The binder covers a surface formed mainly by a helical stretch near the target's C terminus and a strand near its N terminus, with loops at the edges. The target is a DUF4160 domain-containing protein from Alphaproteobacteria, and the binder is an 81-residue minibinder with four helices. All structures and binding outcomes here are model predictions, not measurements.

Target sequence: MMTTVTQIGKIKISVYADDHNPPHFHVASPEAVAIVRIRDVVVIGGDEAHAHVKVAIEWAKRHRERIALVWIEMNG

Starting binder sequence: MTRKQRAGERLMRRNFARLKRENPRKMAELLRLVDRVMAGGPGMGRALRRLRRAIRNDAELRRILREYRRLRLAAQRVANA

The predicted pose of the binder on its target:
Amino acid sequence: MMTTVTQIGKIKISVYADDHNPPHFHVASPEAVAIVRIRDVVVIGGDEAHAHVKVAIEWAKRHRERIALVWIEMNG
Amino acid sequence: MTRKQRAGERLMRRNFARLKRENPRKMAELLRLVDRVMAGGPGMGRALRRLRRAIRNDAELRRILREYRRLRLAAQRVANA
Repeated sequence: MMTTVTQIGKIKISVYADDHNPPHFHVASPEAVAIVRIRDVVVIGGDEAHAHVKVAIEWAKRHRERIALVWIEMNG
Repeated sequence: MTRKQRAGERLMRRNFARLKRENPRKMAELLRLVDRVMAGGPGMGRALRRLRRAIRNDAELRRILREYRRLRLAAQRVANA
């Protein structure tokens, strides 16, 4: 089960209902995917260098608490 | 972005600013619990249980989070159309 936290053009920031540690979110666009740790907004998998991922990271740094609340809703 | 996304962002910004003004100690504790959950490891489960209890016991916080969820899901439907 998945929910979208926000979408920036074609770039989706999403959270899944899973029990993986550490808490993380997903970035997906037609061109790139990444997995990002919520604690510190660090890419832990995928296309860190891709421009779409960098856009998502900048958004996430400004809205980390919002992503965390959605994660808690889905996984708490 | 979409009108629903912006509405959700405004809702959260306004309500969290107001809650910080009205009860800064409670807001600080809630944020501390969120950070503890995001850190994972030992104590994550206890922090999550405490956070859920705090939300459950606060009708206004429950209302705000429910409305944010509604706006977020509505924005998702528009984006997927």

Mutations are in the binder, and target residues are labelled as such. Each design is built on and compared with the working design, the best so far, initially the starting binder.

Introducing E9->N + L48->F impairs predicted binding. In helix 1, N9 replaces a salt bridge to target R66 with a hydrogen bond. In helix 3, F48 keeps the contacts with target I72 and G76 and adds W71 and N75. The lost charge pair may outweigh the added packing, although the two effects are not separated.

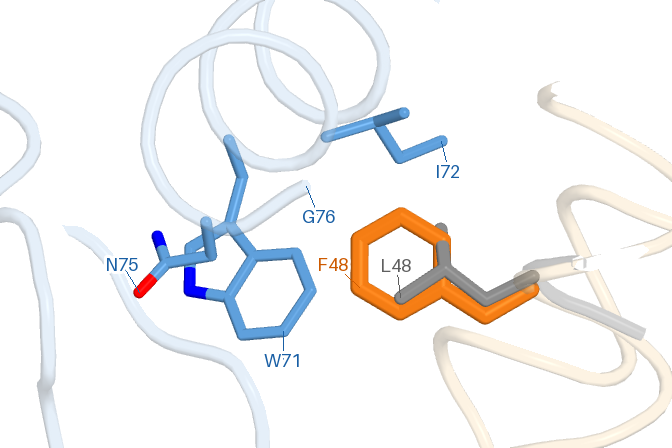
L48->F beside target W71, I72, N75 and G76, with the old side chain gray, the new one orange and target residues blue. Only one of the repeated predictions is pictured each time, with dashes for its possible hydrogen bonds; the discussion ignores those that don't recur across predictions.

With A39->K + R72->Y, the binder is predicted to bind far more weakly. Position 39 only grazes target R39 either way. In helix 4, R72 hydrogen-bonds to target T3 and the T4 backbone and pairs with target E73, whereas uncharged Y72 only packs against target V70. Binder Q76 also loses the strand, suggesting that arginine supports a wider polar network.

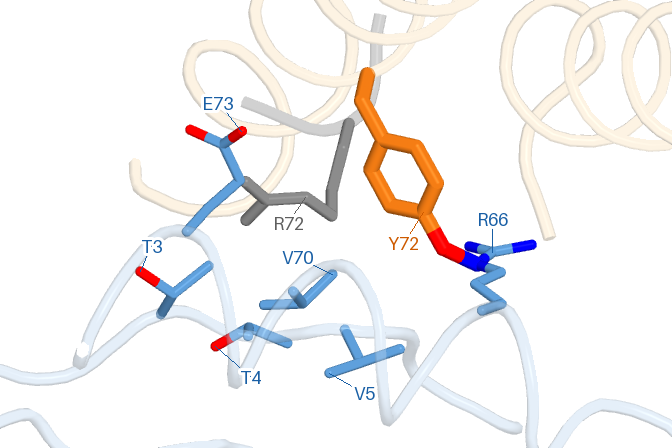
R72->Y with target T3, T4, V5, R66, V70 and E73.

The M1->L + Q76->N variant roughly matches the working design in predicted binding and is not retained. The binder's N-terminal residue has little contact to lose. The shorter N76 gives up a hydrogen bond to target T3 but keeps one to the T4 backbone, so the former appears dispensable.

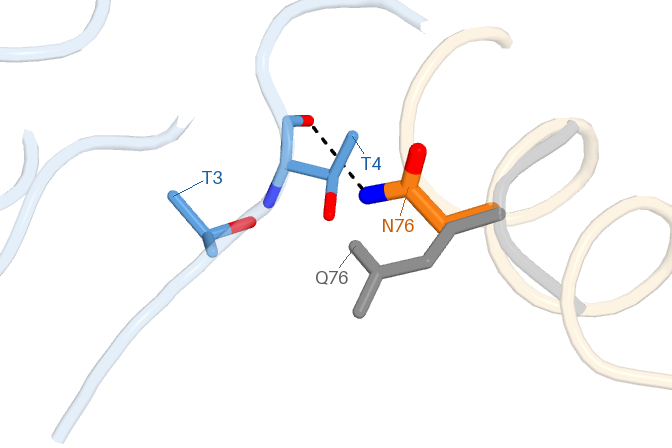
Q76->N with target T3 and T4.

If E9->P + N80->A is applied, predicted binding goes down. P9 still touches target R66 but cannot form a salt bridge, and proline may distort helix 1. A80 drops a hydrogen bond to target K12. Either mutation could contribute.

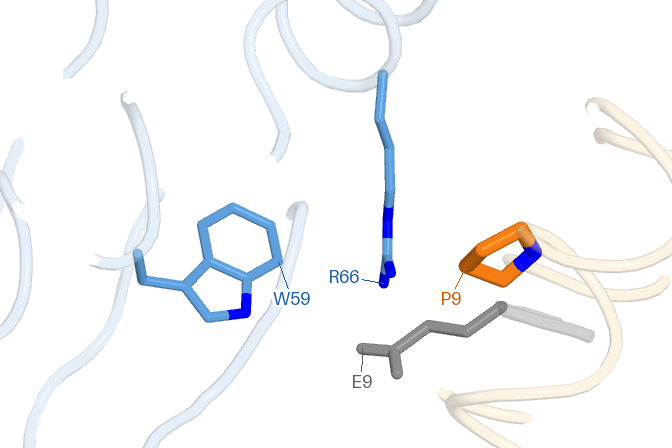
E9->P with target W59 and R66.

The design carrying M38->I + M44->V is a far looser binder in the model. From helix 2, M38 reaches target P23, I38, R39, A68, W71 and I72, and isoleucine loses P23, W71 and I72. In helix 3, V44 loses target P23 and W71. Short, branched side chains seem unable to cover this largely hydrophobic patch as flexible methionines do.

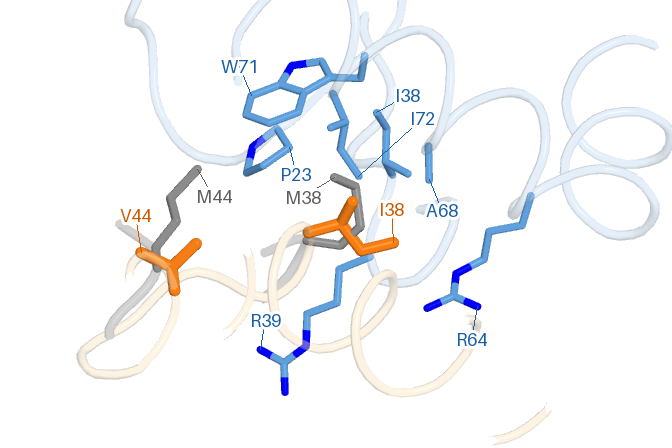
M38->I + M44->V with target P23, I38, W71 and I72.

For M38->L + A39->G, the binding outlook is likely negative. Leucine loses the same target contacts as isoleucine, again suggesting insufficient reach, and binder D35 switches its salt bridge from target R64 to R39. G39 remains peripheral but may destabilize helix 2.

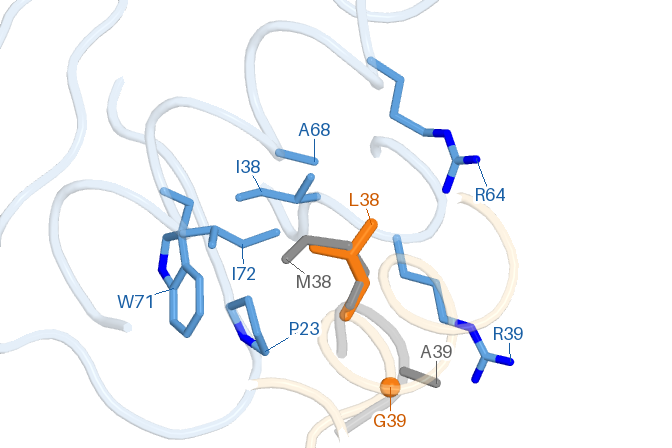
M38->L + A39->G with target P23, R39, R64, W71 and I72.

Introducing L65->A + R72->K greatly impairs predicted binding. In helix 4, A65 loses only a marginal contact with target L69. K72 keeps the salt bridge to target E73, but both it and binder Q76 lose their hydrogen bonds to the strand. Charge alone therefore seems a poor substitute for arginine's multiple hydrogen-bond donors.

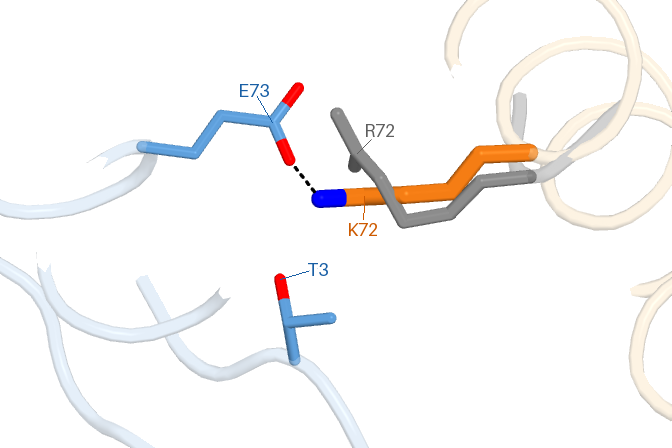
R72->K with target T3 and E73, the old binder laid onto the new pose.

With R13->D + L31->N, the binder is predicted to bind more strongly, and this becomes the working design. In helix 1, R13 has no stable target contact, whereas D13 forms a salt bridge with target R66, freeing binder E9 to hydrogen-bond with target T6. In helix 2, N31 only grazes target E65, as leucine does. Reversing the charge near target R66 is a plausible cause, though it is not tested alone.

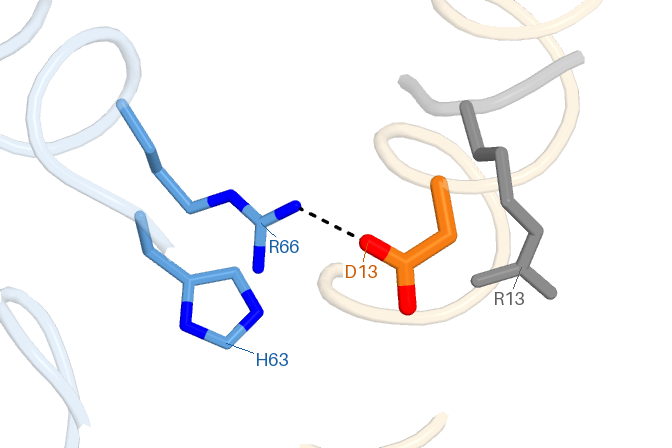
R13->D with target H63 and R66.

The M38->Q + L65->W variant falls far below the working design in predicted binding. The model cannot place it reliably, so its contacts offer no explanation. Glutamine puts a polar group at the hydrophobic patch, and tryptophan may crowd the space near target L69.

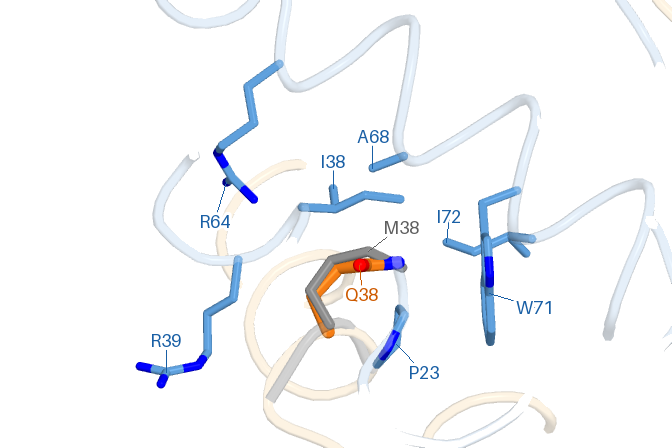
M38->Q with target P23, I38, A68, W71 and I72.

If R72->N + Q76->N is applied, predicted binding drops sharply. Both asparagines only skim the target strand, the position 72 salt bridge to target E73 disappears, and binder Q5 loses target T6 and Q7. Because Q76->N is tolerated in an earlier design, the loss of arginine is the likelier cause.

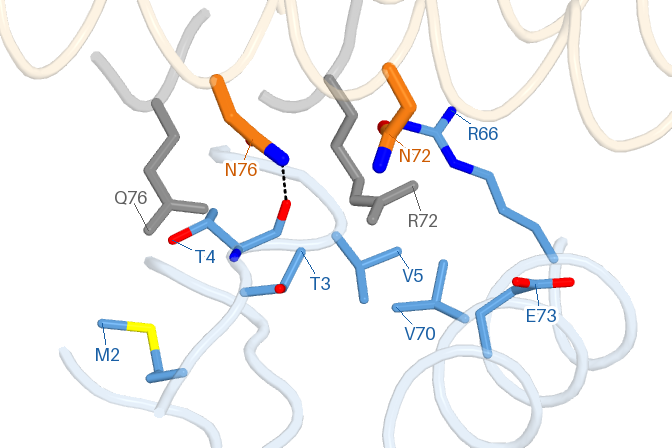
R72->N + Q76->N with target T3, T4, V70 and E73.

The design carrying A39->P + L73->P is also modelled as a far looser binder. P39 gains packing against target R39 and P73 stays marginal near target T3, while binder Q5 loses its hold on the strand. These local changes explain little, but the prolines may disrupt helices 2 and 4, which carry M38 and R72.

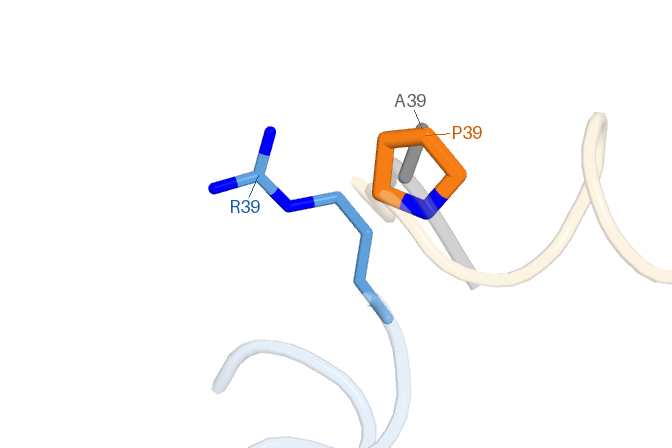
A39->P with target R39.

For E9->I + D35->I, the binding outlook is strongly negative. I9 packs against target T4 and T6 in place of a hydrogen bond to T6, and I35 loses the salt bridge to target R64. The binder shifts and its Q5 releases the strand. Hydrophobic side chains appear poorly suited to at least one of these polar sites.

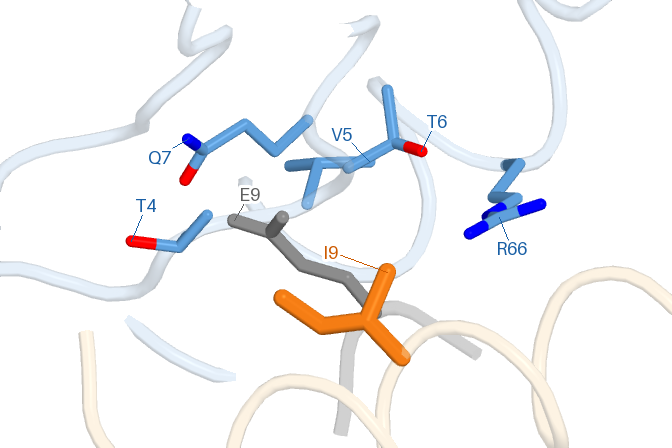
E9->I with target T4, T6 and R66, the old binder laid onto the new pose.

Introducing M12->F + Y68->F improves predicted binding, and both mutations enter the working design. In helix 1, F12 packs against target R66, as methionine does. In helix 4, F68 keeps target R66 and V70 and adds L69, while the salt bridge to target R66 returns from binder D13 to E9. Nonpolar rings may fit better against this arginine and its hydrophobic neighbors, but neither mutation can be credited alone.

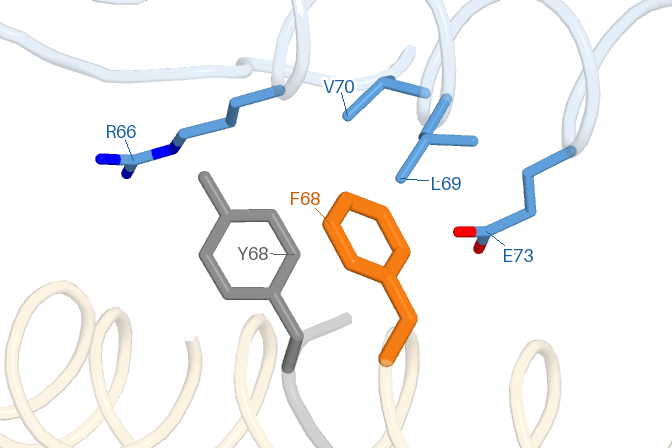
Y68->F with target R66, L69 and V70, the old binder laid onto the new pose.

With V37->P + A39->R, the binder is predicted to bind about as strongly as the working design, which stays unchanged. P37 preserves the packing against target W71, and position 39 remains marginal. Proline is evidently tolerated at this spot near the end of helix 2.

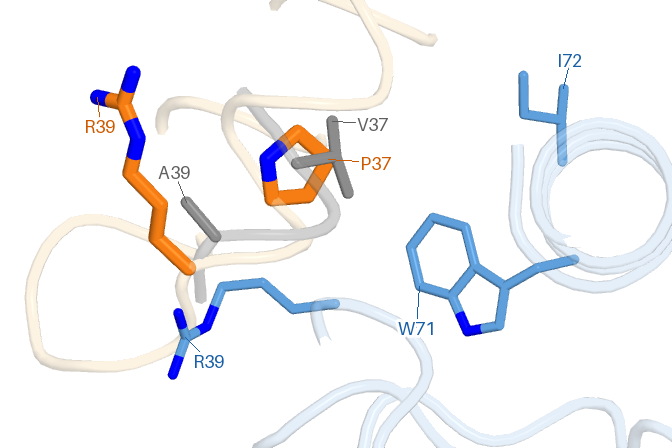
V37->P + A39->R with target R39, W71 and I72.

The D13->E + M44->L variant parallels the working design in predicted binding and is not retained. The longer E13 forms a salt bridge with target R66, while L44 keeps target N21 but loses P23 and W71. The changes may offset each other, or both may matter little.

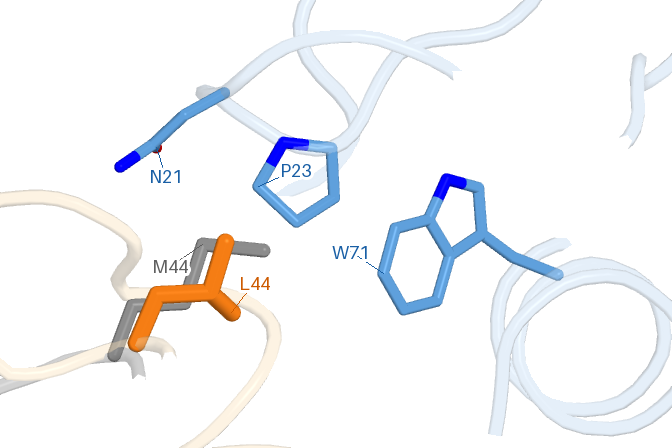
M44->L with target N21, P23 and W71.

If E22->R + M38->I is applied, predicted binding falls steeply. Position 22 in helix 1 makes no stable target contact with either side chain. Isoleucine at 38 again loses target P23 and W71, making it the likelier cause, even with binder M44 present.

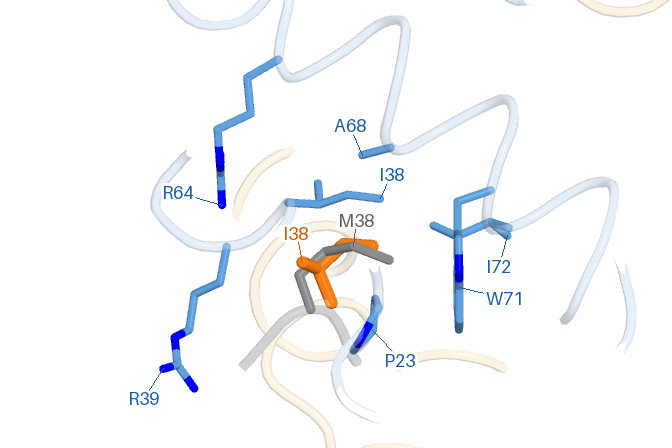
M38->I with target P23, I38, A68, W71 and I72.

The best design overall carries M12->F + R13->D + L31->N + Y68->F. It has a confidently modelled interface and is predicted to bind far better than the starting binder.

Final binder sequence: MTRKQRAGERLFDRNFARLKRENPRKMAELNRLVDRVMAGGPGMGRALRRLRRAIRNDAELRRILREFRRLRLAAQRVANA

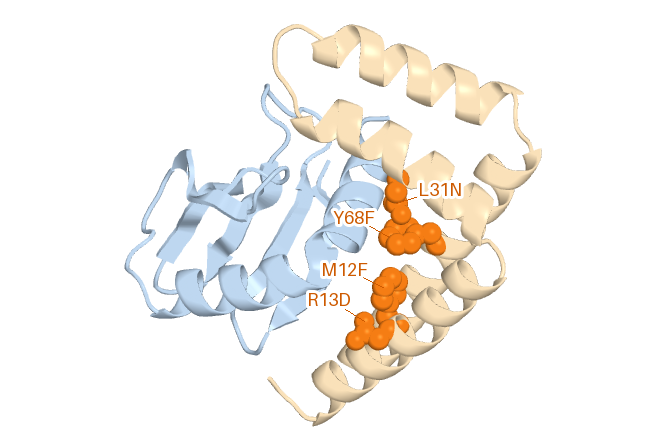
The final complex, with the target pale blue, the binder pale orange and side chains that differ from the start as orange spheres.

The predictions favor a long, flexible, hydrophobic methionine at binder position 38, reaching target P23 and W71, and arginine at 72, between the target strand and E73. Every design replacing either fares worse, though always alongside a second mutation. R72 retains only its salt bridge in the final model, so contacts do not fully explain the preference over lysine. Around target R66, the predictions favor acidic residues at binder 9 and 13 and phenylalanines at 12 and 68. The best design also pairs binder D35 with target R64 and hydrogen-bonds binder N31 to target E65.

Binder positions 1, 37, 39, 44 and 76 accept some substitutions. The predictions argue against branched or polar residues at 38, removing the acids at 9 and 35, and prolines at 9 or at 39 and 73 together.